Scientist: The target is the 5'-3' exonuclease domain of flap endonuclease Xni from Shewanella baltica.

Target sequence: ERSQFLDLMALAGDSGNKIPGIAGIGPKSAAELLKTFRSLPTLFSSLSNLGAKQAKKLAEGKEMARLSYKLAQLQTDLPLNINLKDFRVIDSL

Starting minibinder: SREEKKKQMKQLVKSFVSIAKKLEEVLEELMKAQEKGEISKKALKRALEYLEELEDIVKDMIELMKDFDDDELEEIVKFFIKLMNS

Colleague: All the structures and binding outcomes here are computed predictions, not measurements.

Scientist: In the first trial, how do E24Y and M31D affect the favourability of binding?

Colleague: It is predicted to stay about the same. The binder's Glu24 forms a salt bridge with target Lys18. Tyrosine gives that up but lies against the target's Lys18, Leu84 and Arg88 and hydrogen-bonds to the Asn17 backbone. Binder Asp31 loses methionine's contacts with target Ser15, Lys18 and Pro20. Gains and losses may cancel, and neither edit is kept.

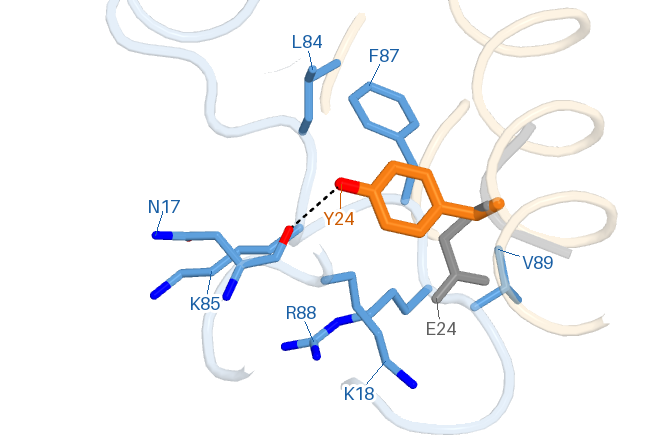
E24Y near target Asn17, Lys18, Leu84 and Arg88, with the old side chain gray, the new one orange and target residues blue. Here and below, any dashes link polar atoms that lie close in one sampled model; only those that persist from model to model count as bonds in the text.

Scientist: Tell me if L44F with F80G compromises binding.

Colleague: Yes, predicted binding is compromised. Binder position 44, in helix 2, still meets target Glu63, Met64 and Leu67. In helix 3, glycine removes the ring that rested against target Ile82 and Phe87, leaving only a graze of target Leu80, and the binder shifts. Lost hydrophobic contact is a plausible cause, though neither edit is isolated.

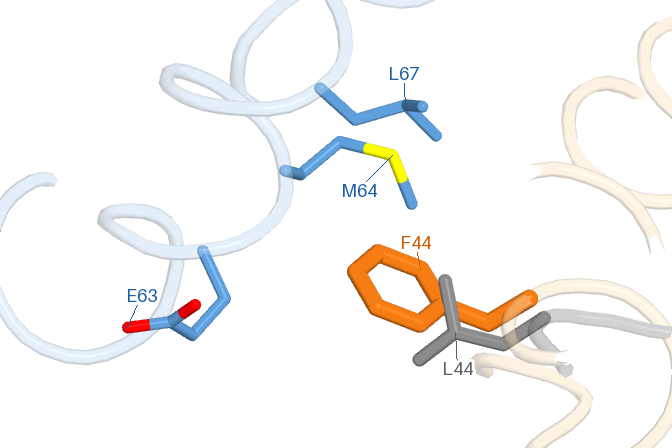
L44F beside target Glu63, Met64 and Leu67, with the old binder overlaid on the new pose.

Scientist: Explain what L44S and V58Y do to binding.

Colleague: They severely impair predicted binding, and no reliable placement of the binder emerges. Serine may be too small and polar to replace binder Leu44 against target Met64 and Leu67, while tyrosine may crowd the spot where binder Val58 meets target Leu74. There are no new contacts to check those ideas against.

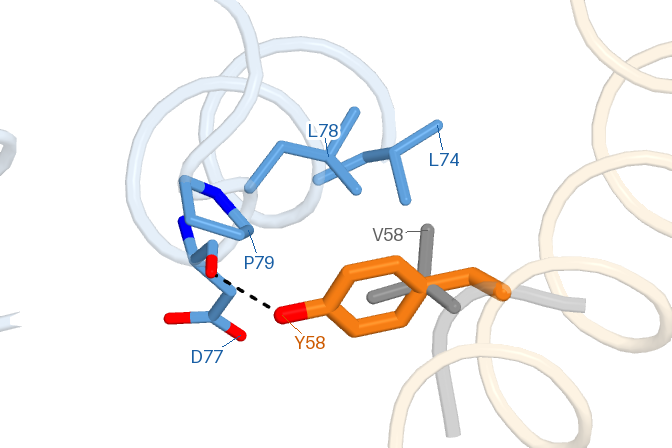
V58Y with target Leu74, Asp77, Leu78 and Pro79.

Scientist: Gain, loss or no change from L44F with L54K?

Colleague: A large predicted loss, again without a trustworthy binding arrangement. The binder's Leu54 lies against target Leu74, so lysine could put a charge into a greasy contact. Phenylalanine at binder position 44 allowed a placement earlier, which casts suspicion on the lysine without proving it responsible.

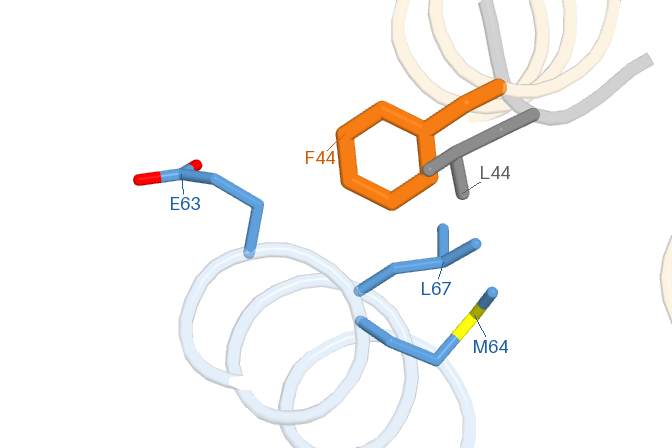
L44F with target Glu63, Met64 and Leu67.

Scientist: Do F16M and E25M leave binding better or worse than the running best?

Colleague: Neither; predicted binding looks about equal. In binder helix 1, Phe16 touches target Leu78 and Phe87, whereas methionine reaches target Ile82, apparently trading one hydrophobic contact for another. Binder position 25 has no lasting contact either way. The starting design remains the running best.

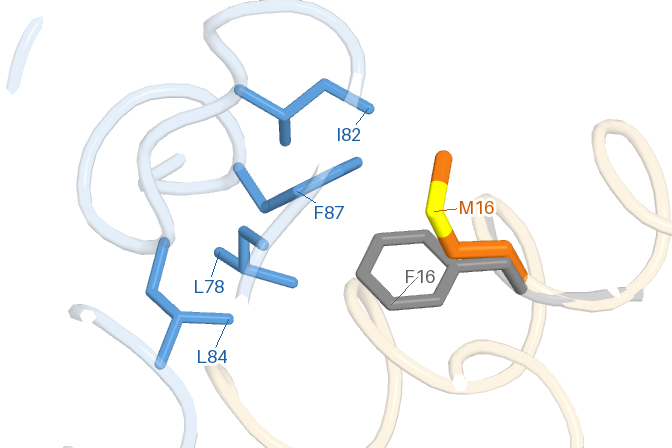
F16M among target Leu78, Ile82, Leu84 and Phe87.

Scientist: How does V77K affect the favourability of binding?

Colleague: It goes up in the prediction, and this becomes the running best. In binder helix 3, Val77 touches target Leu80, while the longer lysine reaches target Ile82. Binder Leu73 now meets target Leu80 and binder Ile81 meets target Ile82, although binder Phe80 loses target Phe87. Lysine's hydrocarbon stem can lie against a nonpolar surface with its charge exposed, which may help this helix settle.

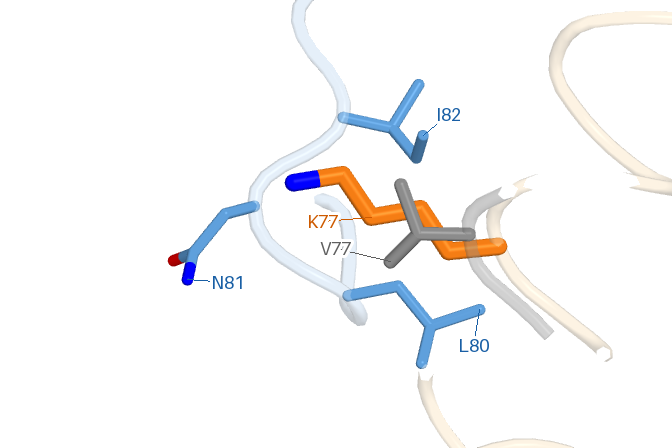
V77K beside target Leu80, Asn81 and Ile82.

Scientist: Tell me if E24Q with L48I compromises binding.

Colleague: No, predicted binding is intact, though no better. In the running best, binder Glu24 forms a salt bridge with target Arg88. Neutral glutamine instead hydrogen-bonds to the target's Leu84 backbone and touches Phe87 and Arg88. Binder Ile48 keeps leucine's contact with target Leu67 and adds Arg66 and Lys70. Binder Glu28 loses its salt bridge to target Lys18, so the changes may balance.

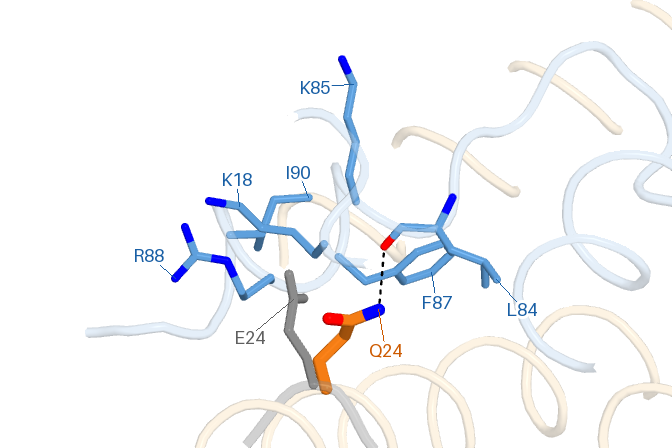
E24Q near target Lys18, Leu84, Phe87 and Arg88.

Scientist: Explain what L44E and L51Y do to binding.

Colleague: They greatly impair modelled binding. Binder Glu44 retains only target Met64, losing Leu67 and Glu63, whose like charge may repel it. Binder Tyr51 keeps target Lys70 and Leu74 but loses Leu71. Added charge or added bulk could each disturb this largely hydrophobic stretch of target helix.

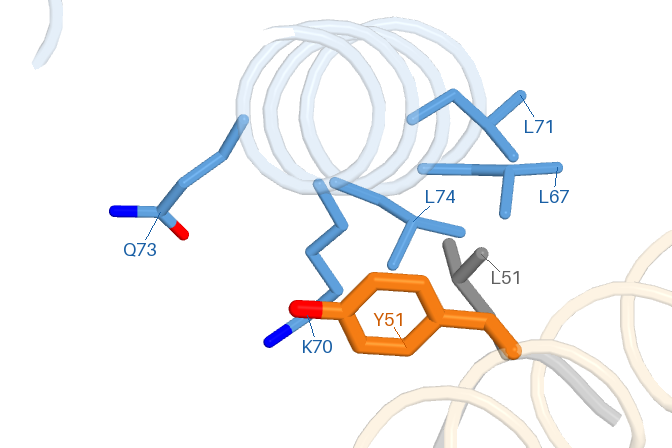
L51Y beside target Leu67, Lys70, Leu71 and Leu74.

Scientist: Gain, loss or no change from L51V with I62H?

Colleague: A predicted gain, and both edits join V77K in the running best. The smaller binder Val51 keeps target Lys70 and Leu71 but releases Leu74. Binder His62 preserves isoleucine's contact with target Pro79 and adds a hydrogen bond to the target's Asp77 backbone. Binder Lys77 also bonds to the target's Leu80 backbone. Polar groups seem to suit that loop's available backbone, though the credit belongs to the pair.

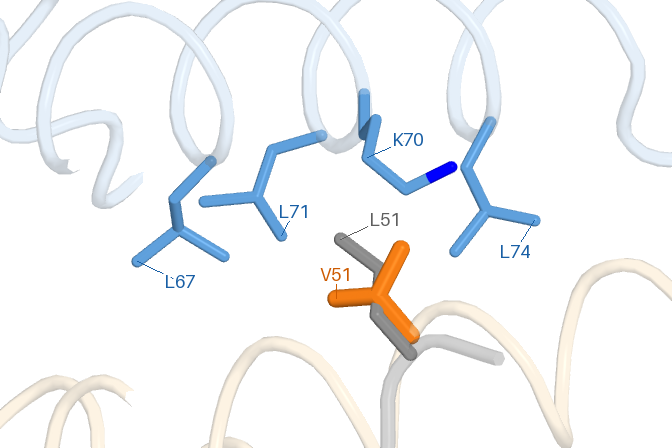
L51V beside target Leu67, Lys70, Leu71 and Leu74.

Scientist: Do L48R and N85W leave binding better or worse than the running best?

Colleague: Neither, by the prediction. Binder Leu48 rests against target Arg66 and Leu67, but arginine only brushes Leu67, and binder Glu52 loses its salt bridge to target Arg66. Near the binder's end, Asn85 grazes target Val89, whereas tryptophan lies against target Ile90, perhaps compensating.

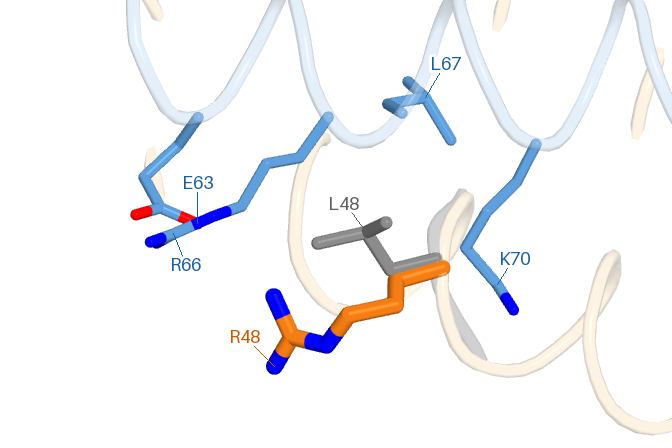
L48R near target Glu63, Arg66, Leu67 and Lys70.

Scientist: How do L12M and H62K affect the favourability of binding?

Colleague: It is essentially unaffected in the prediction. Binder position 12 stays clear of the target. Binder Lys62 loses histidine's contact with target Pro79 but keeps the hydrogen bond to the target's Asp77 backbone, suggesting that donating this bond matters more than having a ring. His62 stays.

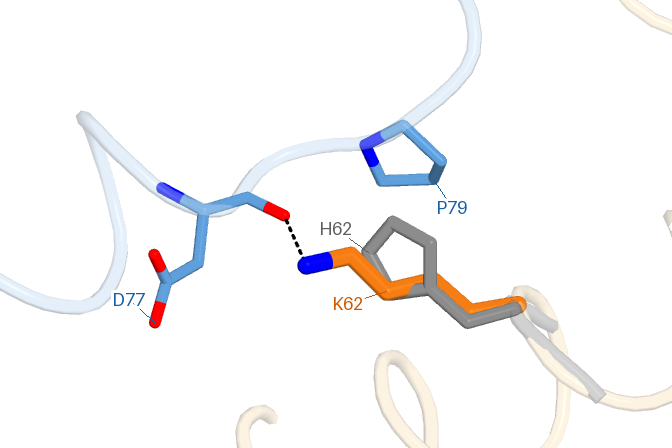
H62K beside target Asp77 and Pro79.

Scientist: Tell me if K77R with S86N compromises binding.

Colleague: No, binding is expected to hold about level. Binder Arg77 keeps lysine's contact and backbone hydrogen bond with target Leu80, though it loses Ile82. Either long, basic side chain seems to serve. The binder's terminal Ser86 only skims target Ile90, so asparagine has little to lose by letting go. Lys77 stays.

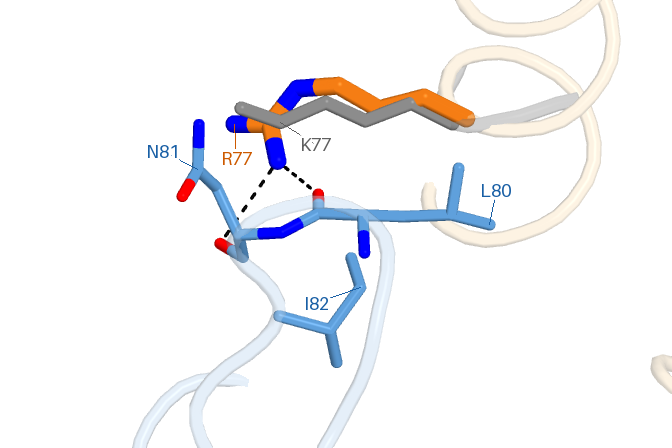
K77R beside target Leu80, Asn81 and Ile82.

Scientist: Explain what L44M and S86V do to binding.

Colleague: They impair predicted binding. Binder Met44 touches the same target residues as leucine, Glu63, Met64 and Leu67, and binder Val86 makes no lasting contact. Those contacts don't explain the decline. Elsewhere, binder Ile39 loses target Met64 and binder Glu28 loses its salt bridge to target Lys18, so a subtle repositioning may contribute.

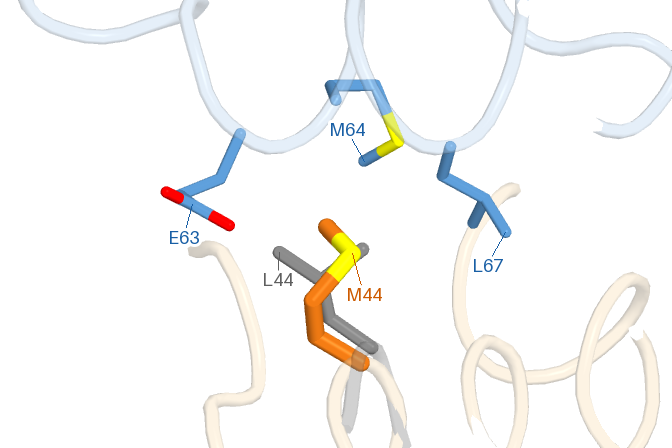
L44M beside target Glu63, Met64 and Leu67.

Scientist: Gain, loss or no change from L30Y with A47K?

Colleague: A large predicted loss. Binder Leu30 only skims target Met64 and Leu67, and tyrosine presses against Met64. Binder Lys47 touches target Leu67, as alanine does. Both replacements are bigger and might wedge the surfaces apart, which would fit binder Glu28 and Met31 losing their interactions with target Lys18.

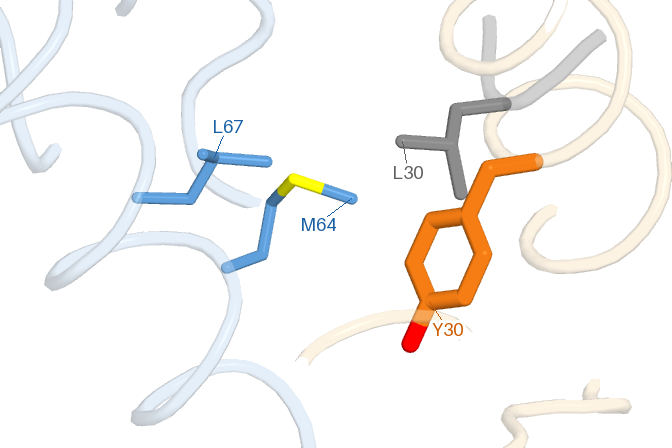
L30Y beside target Met64 and Leu67.

Scientist: Do E55L and M65E leave binding better or worse than the running best?

Colleague: Better, in the prediction, and both are carried forward. Binder Leu55 trades glutamate's salt bridge with target Lys70 for close contact with target Lys70, Gln73 and Leu74. Binder Glu65 trades methionine's contacts with target Pro79 and Leu80 for a hydrogen bond to the Leu80 backbone. Binder His62 also gains a bond to the target's Asp77 side chain. The pair suggests that nonpolar contact suits the target helix and hydrogen bonding suits the following loop.

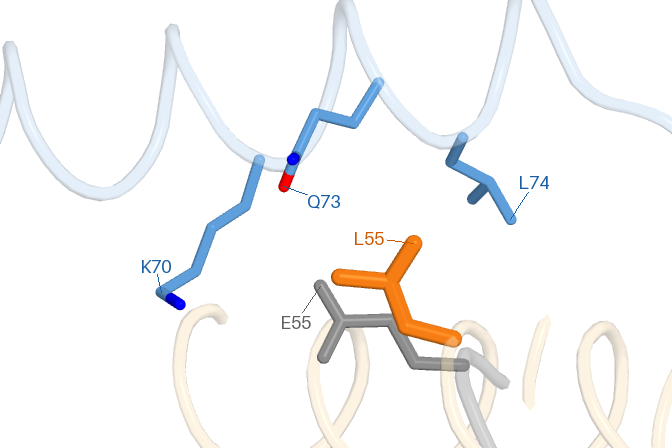
E55L beside target Lys70, Gln73 and Leu74.

Scientist: How does I76H affect the favourability of binding?

Colleague: It is predicted to be largely unaffected. Both side chains at binder position 76 lean against target Leu80, and binder Met61 now touches that leucine too. The site seems to tolerate a more polar ring without rewarding it, so Ile76 stays.

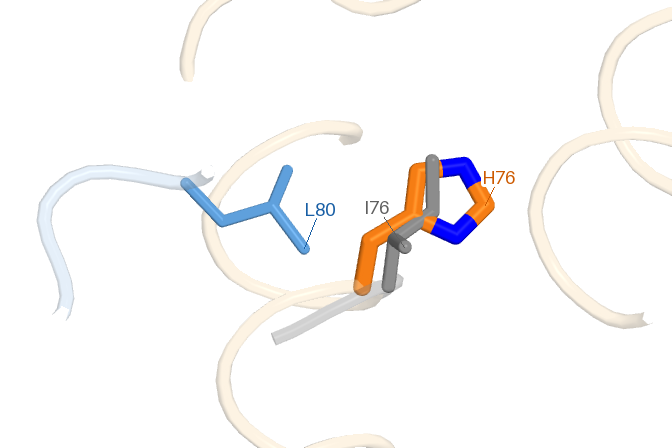
I76H beside target Leu80.

Scientist: Tell me if Q34M with E52D compromises binding.

Colleague: No, modelled binding is about the same. Binder Met34 keeps glutamine's contacts with target Pro20 and Ala23 but loses its hydrogen bonds to the backbone of Pro20 and Gly21. The shorter binder Asp52 retains the salt bridge to target Lys70. Those hydrogen bonds appear dispensable here, but neither edit is kept.

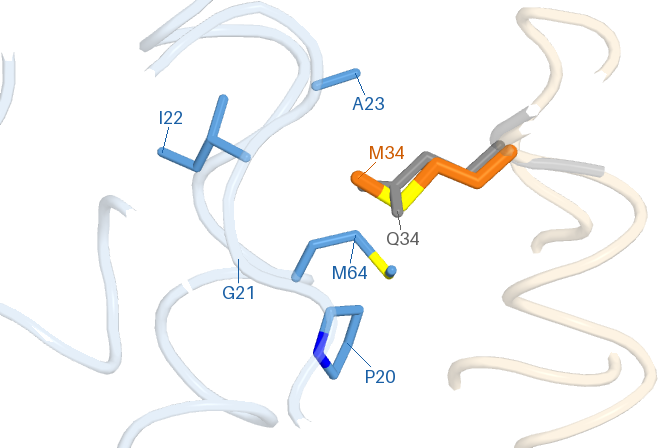
Q34M near target Pro20, Gly21 and Ala23.

Scientist: Explain what E25K does to binding.

Colleague: It leaves predicted binding about unchanged. Neither side chain at binder position 25 engages the target steadily, which probably explains why reversing the charge matters so little. Glu25 stays.

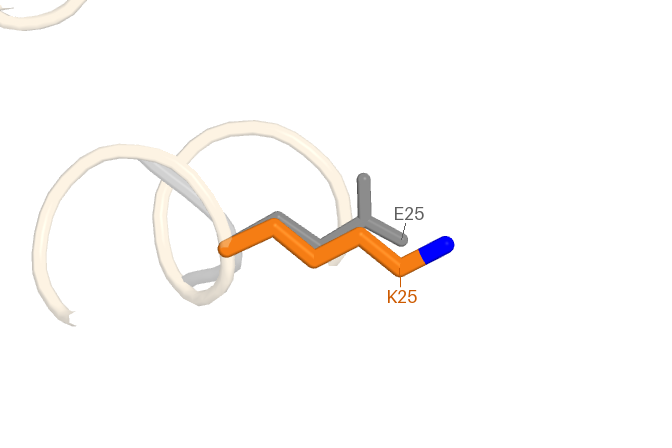
E25K, with no target residue close enough to be drawn.

Scientist: Which design is best overall?

Colleague: The one carrying V77K, L51V, I62H, E55L and M65E. It is predicted to bind far better than the start, with a confidently modelled interface.

Final sequence: SREEKKKQMKQLVKSFVSIAKKLEEVLEELMKAQEKGEISKKALKRALEYVEELLDIVKDMHELEKDFDDDELEEIKKFFIKLMNS

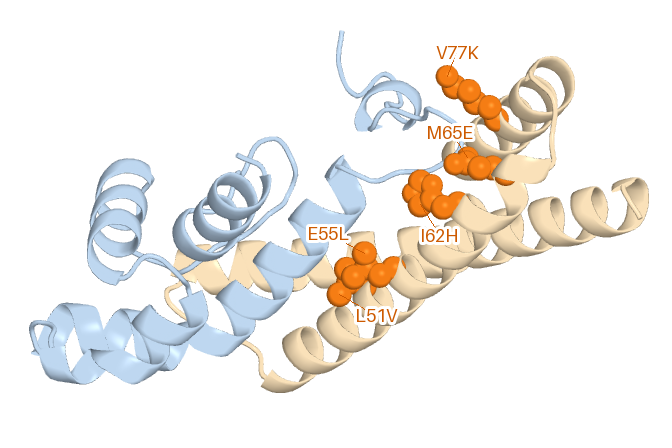
The final complex, with the target pale blue, the binder pale orange and side chains that differ from the start as orange spheres.

Scientist: What does this target want from a binder?

Colleague: The predictions favor small to medium nonpolar side chains along the target helix bearing Met64, Leu67, Leu71 and Leu74. The binder supplies Leu27, Leu44, Ala47, Val51, Leu54 and Leu55 there.

Along the target's following loop, from Asp77 to Ile82, they favor hydrogen-bonding partners: histidine or lysine at binder position 62, glutamate at 65, and lysine or arginine at 77. In the final model, binder Lys77 bonds to the target's Asn81 backbone and forms a salt bridge with target Asp86. Nearby, binder Phe80, Ile81 and Met84 provide hydrophobic cover for target Phe87. Binder helix 1 is more forgiving at positions 16, 24, 25, 31 and 34.

The predictions disfavor replacing binder Leu44, stripping the ring from binder Phe80, and putting aromatic bulk or charge at binder positions 30, 47, 51, 54 and 58. Those warnings all come from paired edits, so they mark risky places without assigning individual blame.